A minibinder against a Roseospira navarrensis Mor domain protein

The starting design is a 65-residue, three-helix minibinder that rests its first and third helices against a Mor transcription activator domain-containing protein from Roseospira navarrensis.

Target sequence: MFLDDLPSIAERRRLGIYVSDVENCVAERFGEAVARQLIRACGGQTILLPRQARPKHKVAVAVGLPVLAALIEHYGAPQSIYIPVPSRWRYDVRLRRAIMANPGATNADIGSVAGCSERAVRRCRASMRAAGLNPPAAASCSVAKRNQETTSWPT

Starting design: SLLGLSDDALHKKMTYTLVTYAENKEDEKLDAAIDEYASVYREKGLSVDPVDNMKDQLYDEYVNQ

The predicted pose of the binder on its target:
Amino acid sequence: MFLDDLPSIAERRRLGIYVSDVENCVAERFGEAVARQLIRACGGQTILLPRQARPKHKVAVAVGLPVLAALIEHYGAPQSIYIPVPSRWRYDVRLRRAIMANPGATNADIGSVAGCSERAVRRCRASMRAAGLNPPAAASCSVAKRNQETTSWPT
Amino acid sequence: SLLGLSDDALHKKMTYTLVTYAENKEDEKLDAAIDEYASVYREKGLSVDPVDNMKDQLYDEYVNQ
Repeated sequence: MFLDDLPSIAERRRLGIYVSDVENCVAERFGEAVARQLIRACGGQTILLPRQARPKHKVAVAVGLPVLAALIEHYGAPQSIYIPVPSRWRYDVRLRRAIMANPGATNADIGSVAGCSERAVRRCRASMRAAGLNPPAAASCSVAKRNQETTSWPT
Repeated sequence: SLLGLSDDALHKKMTYTLVTYAENKEDEKLDAAIDEYASVYREKGLSVDPVDNMKDQLYDEYVNQ
């Protein structure tokens, strides 16, 4: 469902997947479940942060006064903040998990597993390397294919 | 002047002004400032949706309660 399968912040960081500052801030202090509840209630909205946290405030109603107070402390007040909703993460997670789980596989093999092109796999590896993640290197061809070519070689 | 501000600076100044009036219970000044910022947004060719959104949040929290 909407956020049911969203990976933990720790896994998203290991995969190089964006985690918003709002989500990081709330999760660090109150746990990931509270951060997801904030996104469910207020995601995609611009929220006004007053100088004083009050119980009637939309954030306080949804996730409690202490969460609102922490946002006010973190961002300052009076302030307007946007609550980002994670988007397009299912495809990115699936592909990056496949890259990390299949050392020694070709880009074509990983593309078959992840449901994407070999080019998409190459682009994703490059993006991960640019972010400093050091994904496993792609094989030039599968181990099984190299063994078949070796055993079938005449001469 | 408000018309001379970038869109971001205008939004920040509106936020500061409207939230401050609402917190201090200055309802007449709040109403007048909402109208002024709506007029400025229209004159700049911007959607007034951000002004309406702030009005709704501030009225729900401070005025209509």

On binder helix 1, H11 hydrogen bonds to target S80, while T15, Y16 and V19 cover target Q79, P78 and P50, and T20 and E23 engage target R51. Helix 3 follows the target strand from T46 to L48, and the binder's C-terminal end meets target R54, K56 and H57. All structures here are predictions, and every effect comes from comparing computed interfaces, not from measurement. Each mutant is made from the best design so far, called the parent.

The first mutant changes E to Y at position 23 and Q to L at position 57. Binder E23 touches target P50 and forms a salt bridge with target R51, while binder Q57 hydrogen bonds to the target backbone at T46 and L48. Predicted binding is far weaker. The binder cannot be placed reliably, plausibly because both helices lose polar anchors.

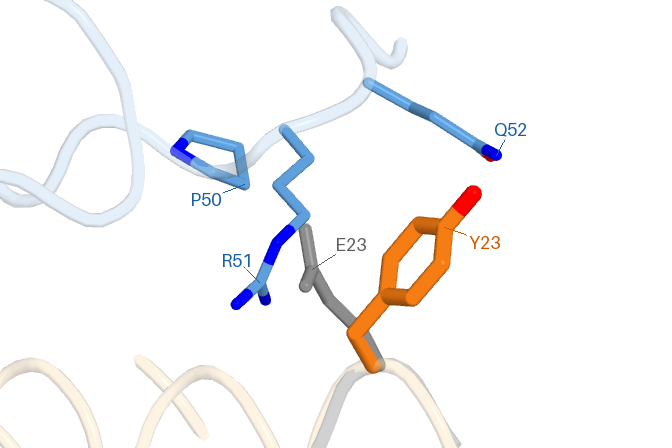
E to Y at position 23, overlaid on the parent's pose near target P50 and R51, with the old side chain gray, the new one orange and target residues blue. Only one of the repeated predictions is pictured each time, with dashes for its possible hydrogen bonds; the text counts only contacts that most of the models share.

Next come T to V at position 20 and E to G at position 23, replacing both partners of target R51. Predicted affinity decreases sharply. No dependable pose emerges, probably because neither new residue offers the arginine a polar side chain.

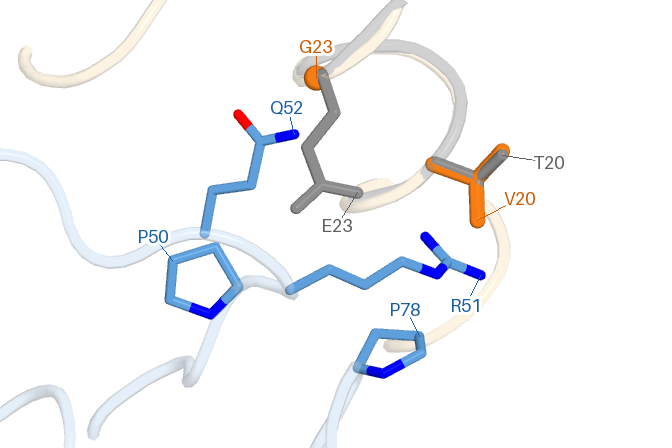
T to V at position 20 and E to G at position 23, overlaid on the parent's pose near target P50, R51 and P78.

A single substitution, D to F at position 60, alters a helix 3 residue with no lasting target contact. It is strongly disfavored by the calculation. The binder's placement becomes uncertain, which the parent's contacts do not explain.

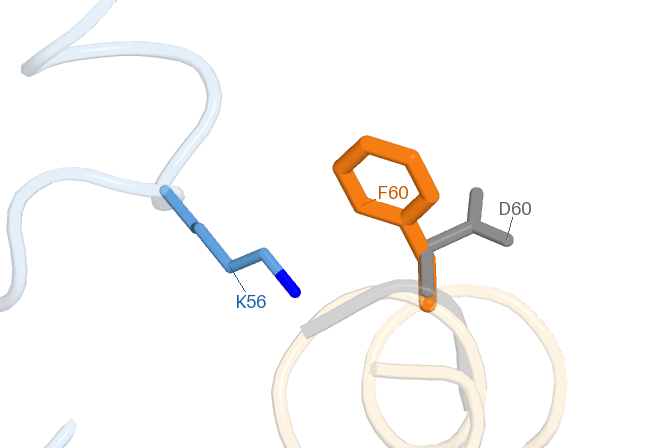
D to F at position 60, beside target K56.

Another mutant pairs V to A at position 19 with T to Y at position 20. The valine lies against target P50 and P78, and the threonine hydrogen bonds to target R51. The modelled interface deteriorates badly, leaving no trustworthy pose. Alanine may cover the prolines poorly, or tyrosine may crowd the arginine.

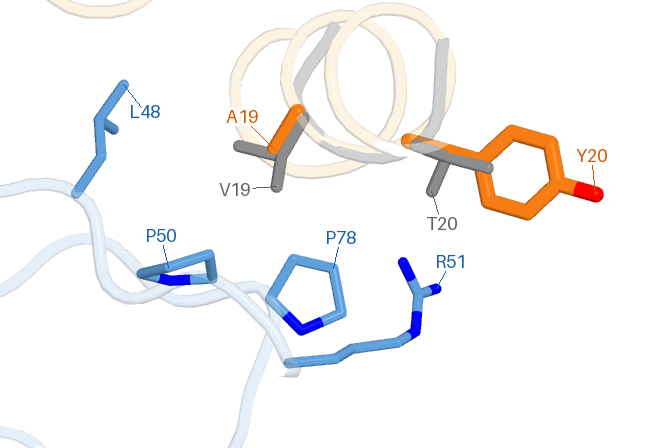
V to A at position 19 and T to Y at position 20, overlaid on the parent's pose near target P50, R51 and P78.

The next mutant combines T to D at position 20, D to K at position 52 and E to M at position 61. Binder T20 hydrogen bonds to target R51, binder D52 has no regular partner, and binder E61 leans on target H57. Predicted affinity increases, and this becomes the parent. D20 now forms a salt bridge with target R51, while K52 stays free. M61 nestles among target L48, P50, R54 and H57, with a backbone hydrogen bond to R54. Helix 1 contacts also shift, with V19 trading target P50 for L48 and E23 losing target P50 and the R51 backbone. Charge pairing and added nonpolar burial could both contribute.

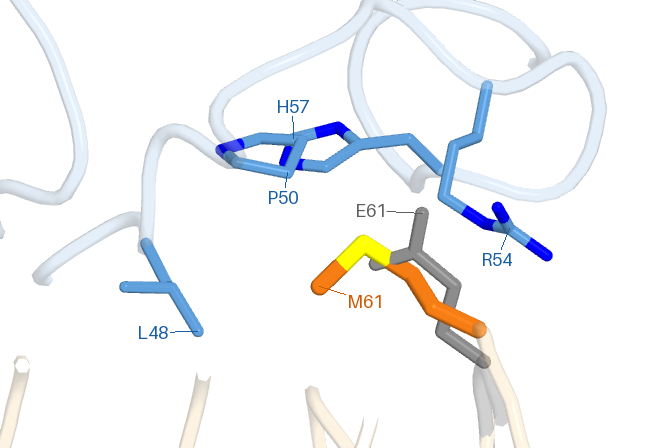
E to M at position 61, among target L48, P50, R54 and H57.

Changing M to E at position 61 reverts only the residue in that cluster. Predicted binding is much weaker. The glutamate gains a salt bridge with target R54 but misses target L48 and P50, and binder H11 loses its hydrogen bond. Covering this nonpolar patch appears to be worth more than pairing with the charge beside it.

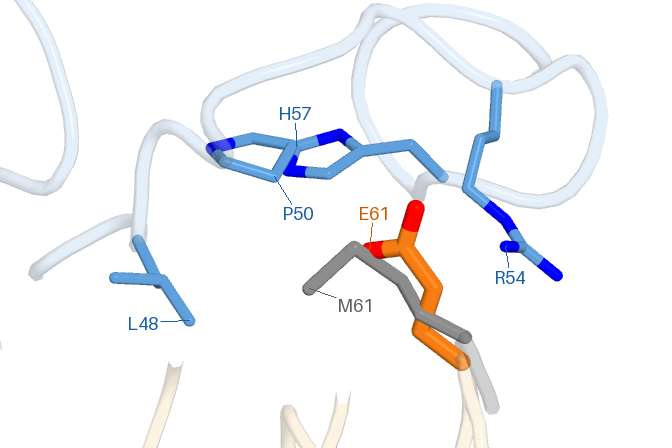
M to E at position 61, among target L48, P50, R54 and H57.

Y to F at position 62 removes the hydroxyl from a ring resting on target R54. Predicted affinity is essentially unchanged, and the parent stays. Phenylalanine keeps the contact, suggesting that the ring suffices, and binder E23 regains its hydrogen bond to the target R51 backbone.

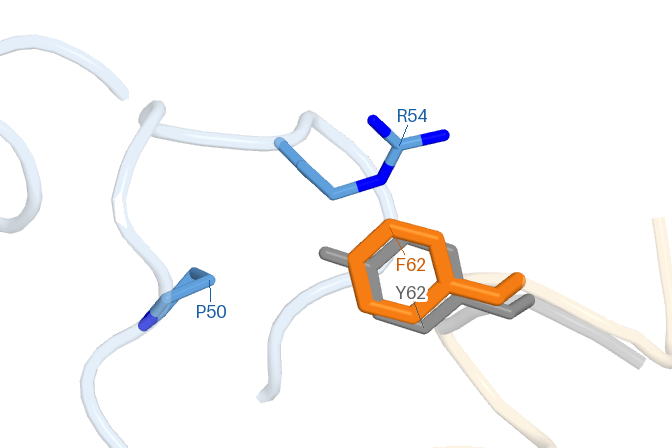
Y to F at position 62, near target P50 and R54.

Q to R at position 57 replaces the glutamine that lies along target I47 and L48 and bonds to that strand's backbone. This is predicted to weaken binding greatly. The pose is no longer reliable, likely because the longer arginine cannot reproduce the amide's paired hydrogen bond donor and acceptor.

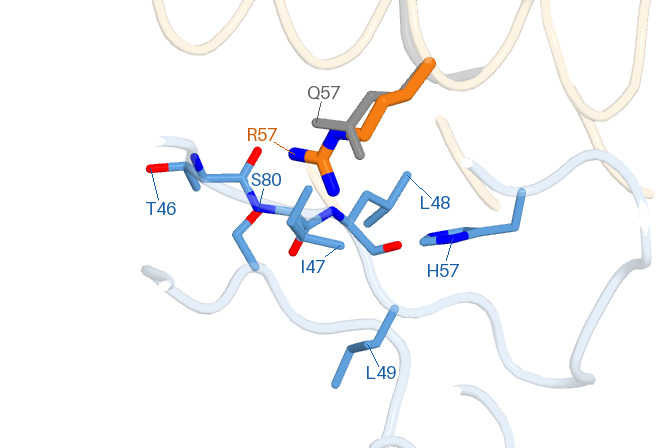
Q to R at position 57, overlaid on the parent's pose near target T46, I47 and L48.

A triple mutant carries D to T at position 20, Y to F at position 37 and M to E at position 61. The aspartate pairs with target R51, the helix 2 tyrosine has no consistent target contact, and the methionine covers the patch around target L48. The calculation strongly disfavors it and yields no clear pose. Losing methionine, already costly alone, could be explanation enough.

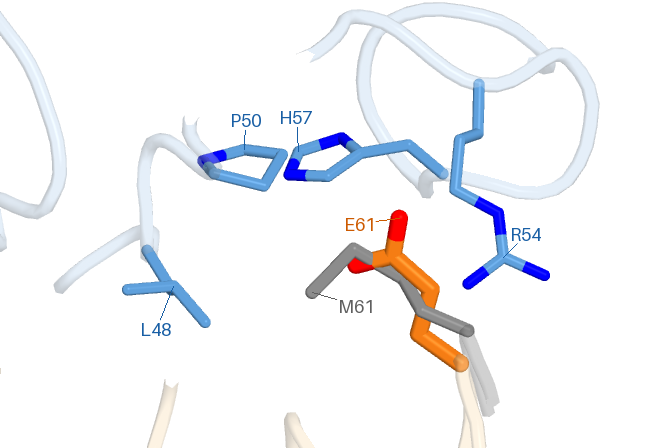
M to E at position 61, with target L48, P50, R54 and H57.

H to K at position 11 comes with D to F at position 60. The histidine hydrogen bonds to target S80, and the aspartate only grazes target K56. The modelled interface improves, and both substitutions are carried forward. Binder K11 hardly reaches target S80, but F60 lies against target K56 and H57, and binder N64 gains a backbone hydrogen bond to target K56. The ring is a plausible contributor, although it was disfavored alone in the starting design. Its value may depend on neighboring M61 or another substitution.

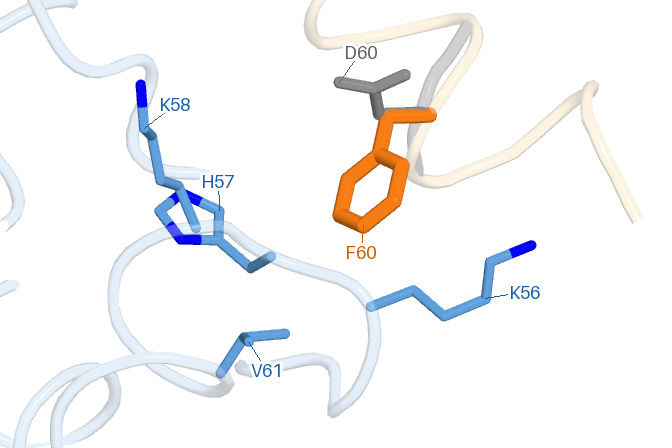
D to F at position 60, near target K56, H57, K58 and V61.

K to G at position 25 alters a binder loop residue that makes no persistent target contact in this parent. Predicted binding is stronger, making this the new parent. Glycine has no partner either, so contacts do not explain the gain. The lysine sat near target R54 in the starting design, so reduced repulsion is possible, as is an easier turn in the loop.

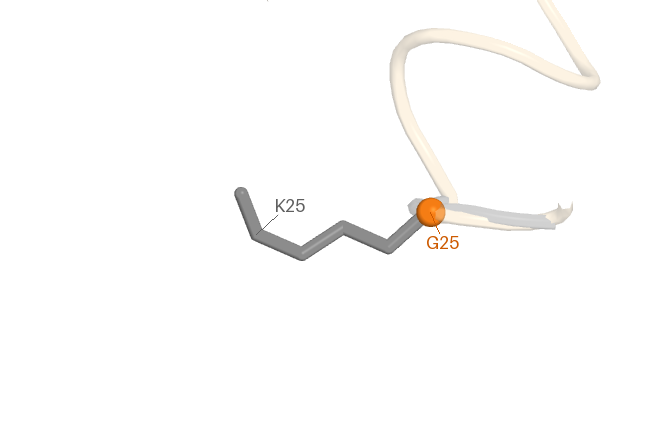
K to G at position 25, with no target residue close enough to draw.

The following mutant has K to R at position 11, E to M at position 23 and Q to Y at position 65. The lysine and glutamine merely brush target S80 and K56, respectively, whereas the glutamate pairs with target R51. Predicted affinity decreases steeply, with no credible pose. The lost salt bridge is the likeliest cause, though it is not isolated here.

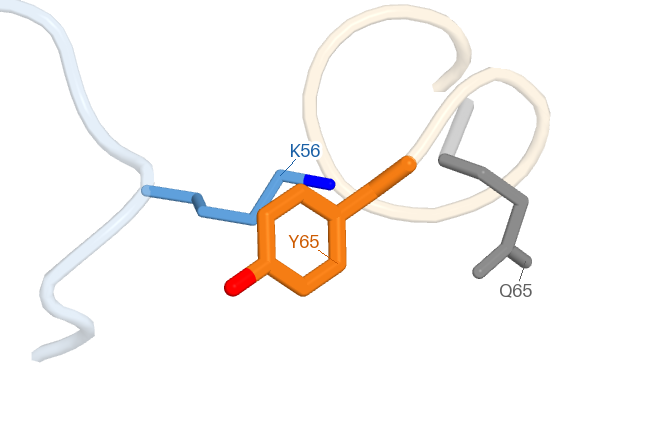
Q to Y at position 65, overlaid on the parent's pose beside target K56.

D to E at position 20, L to N at position 58 and F to M at position 60 come together. In this parent the aspartate pairs with target R51, the leucine touches target L48, and the phenylalanine spans target K56, H57 and V61. The modelled interface deteriorates severely, and placement is uncertain. A longer acid, a polar group beside target L48 and the missing ring could each be responsible.

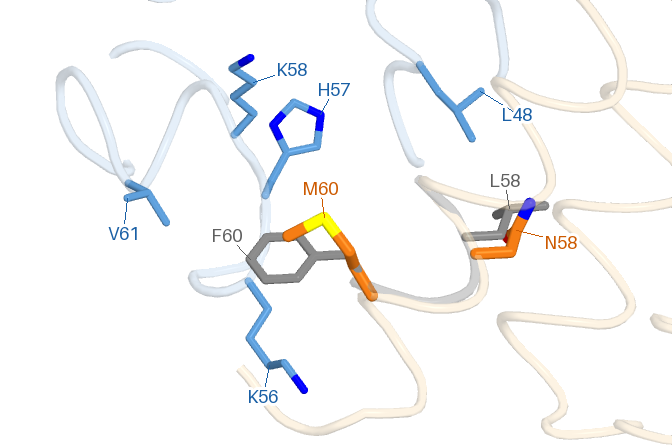
L to N at position 58 and F to M at position 60, overlaid on the parent's pose near target L48, K56, H57 and V61.

E to P at position 23 and F to I at position 60 replace a partner of target R51 and the ring over target K56, H57 and V61. The pair is predicted to weaken binding substantially. No pose can be trusted. Proline removes the charge and may distort helix 1, while branched isoleucine may fit poorly where a flat ring lay.

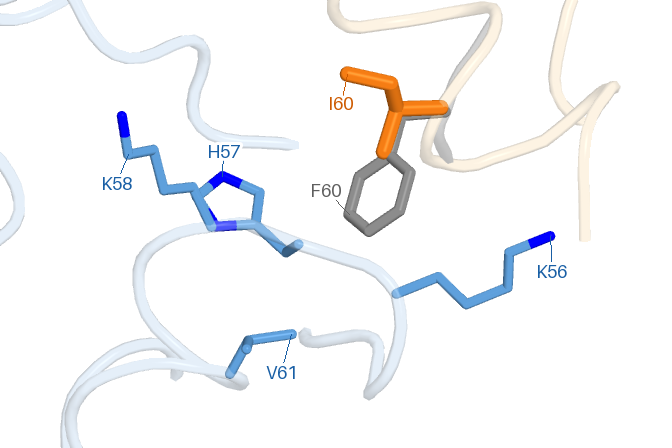
F to I at position 60, overlaid on the parent's pose near target K56, H57 and V61.

Another mutant makes K to S at position 11, M to Q at position 54 and L to A at position 58. The lysine skims target S80, and the other two rest on target L48. Predicted binding is far weaker. The binder adopts a different pose in which none of the new residues holds a target contact, suggesting that nonpolar cover of target L48 helps set its orientation.

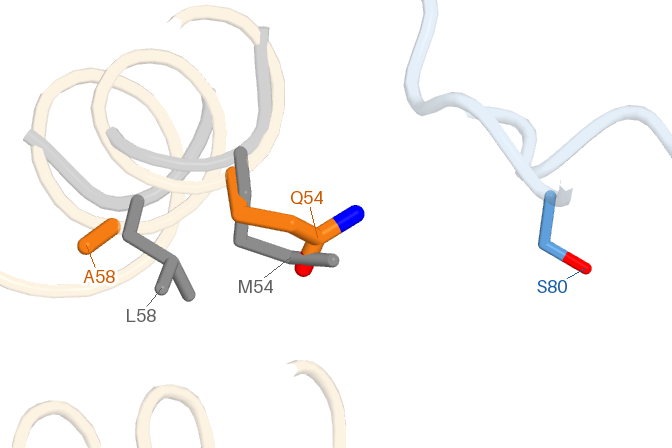
M to Q at position 54 and L to A at position 58, with the parent overlaid on the new pose and target S80 drawn.

E to D at position 23 shortens an acid paired with target R51, while F to W at position 60 enlarges the ring against target K56, H57 and V61. The combination is heavily disfavored by the calculation. Binder D23 pairs with target R54 instead, and W60 exchanges the ring's packing for a hydrogen bond to the target K56 backbone. Target R54 gains a hydrogen bond from binder Y62 but loses its backbone bond with M61. Side chain size seems to matter even when the chemistry is similar.

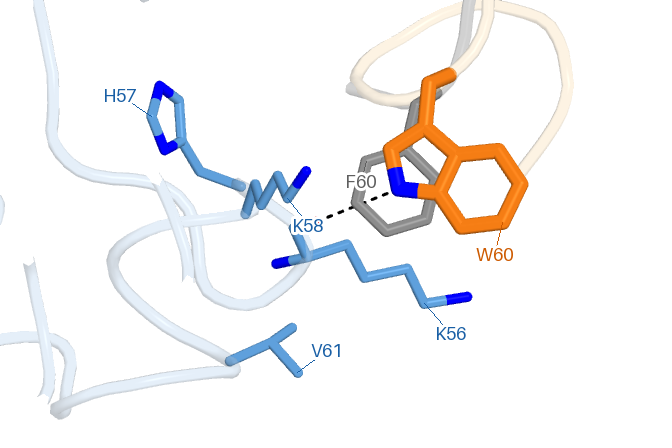
F to W at position 60, near target K56, H57, K58 and V61.

N to K at position 64 changes a residue that makes a backbone hydrogen bond with target K56. Predicted binding stays about level, and the parent is retained. The lysine finds no stable partner, so that bond appears dispensable.

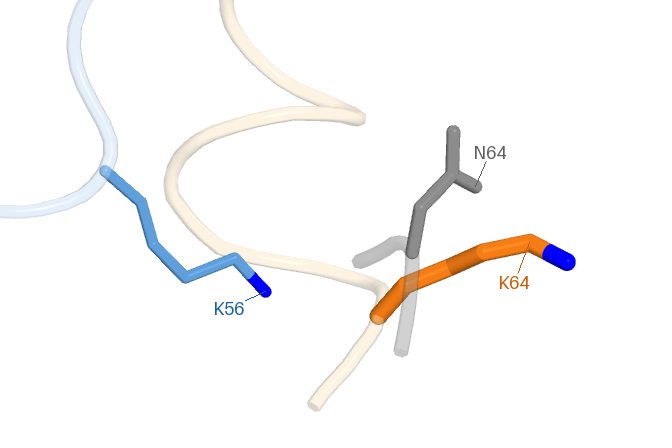
N to K at position 64, beside target K56.

E to Q at position 23 neutralizes a salt bridge partner of target R51 while preserving its shape. Predicted affinity decreases greatly. Glutamine makes only glancing contact with the arginine, which points to charge as the important property.

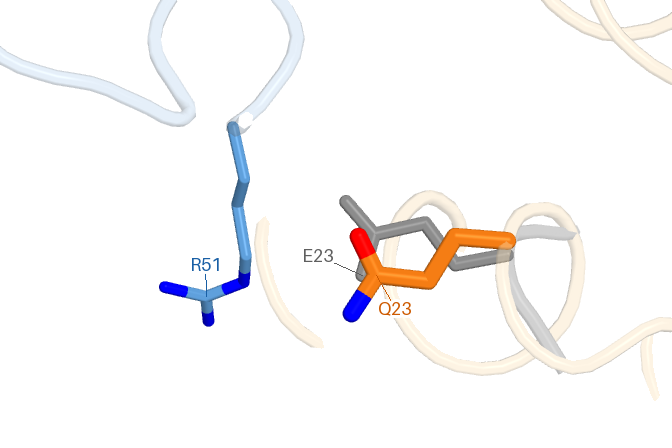
E to Q at position 23, beside target R51.

E to L at position 23 puts a hydrocarbon in place of the same acid against target R51. The modelled interface deteriorates sharply. The binder has no well-defined placement, suggesting that nonpolar contact cannot replace the salt bridge.

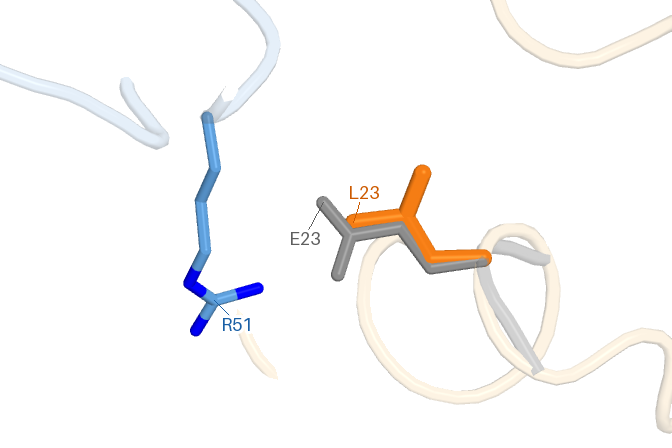
E to L at position 23, overlaid on the parent's pose beside target R51.

The best design overall is the parent that acquired G25, which also carries K11, D20, K52, F60 and M61. Its interface is modelled with confidence, and its predicted binding is far stronger than that of the starting design.

Final design: SLLGLSDDALKKKMTYTLVDYAENGEDEKLDAAIDEYASVYREKGLSVDPVKNMKDQLYFMYVNQ

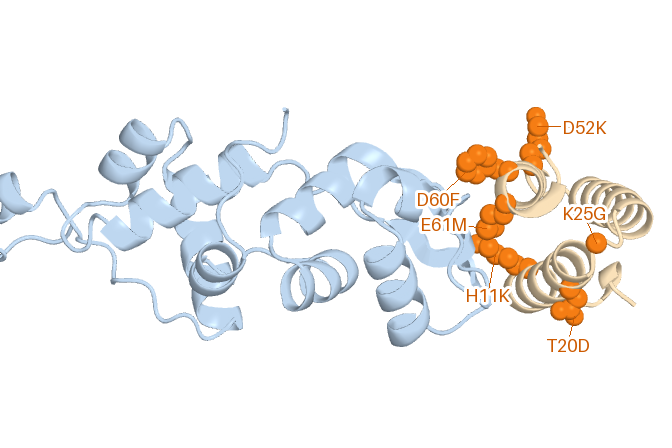
The final complex, with the target pale blue, the binder pale orange and side chains that differ from the start as orange spheres.

The predictions favor a binder that meets target R51 with acids and surrounds target L48 with nonpolar side chains. On helix 1 this means D20 and especially E23, with T15, Y16 and V19 covering target P78. On helix 3, N53 and Q57 supply amides for the target strand's backbone, M54 and L58 cover target L48, and M61 reaches across to target P50. In that setting, phenylalanine at position 60 suits target K56, H57 and V61, and either tyrosine or phenylalanine serves at position 62. Glycine is preferred to lysine at loop position 25. The calculations disfavor neutralizing E23, or placing arginine at position 57 or glutamate at position 61. Less certainly, because these substitutions came in combinations, they also argue against shortening E23, replacing F60, and putting small or polar residues at positions 54 and 58.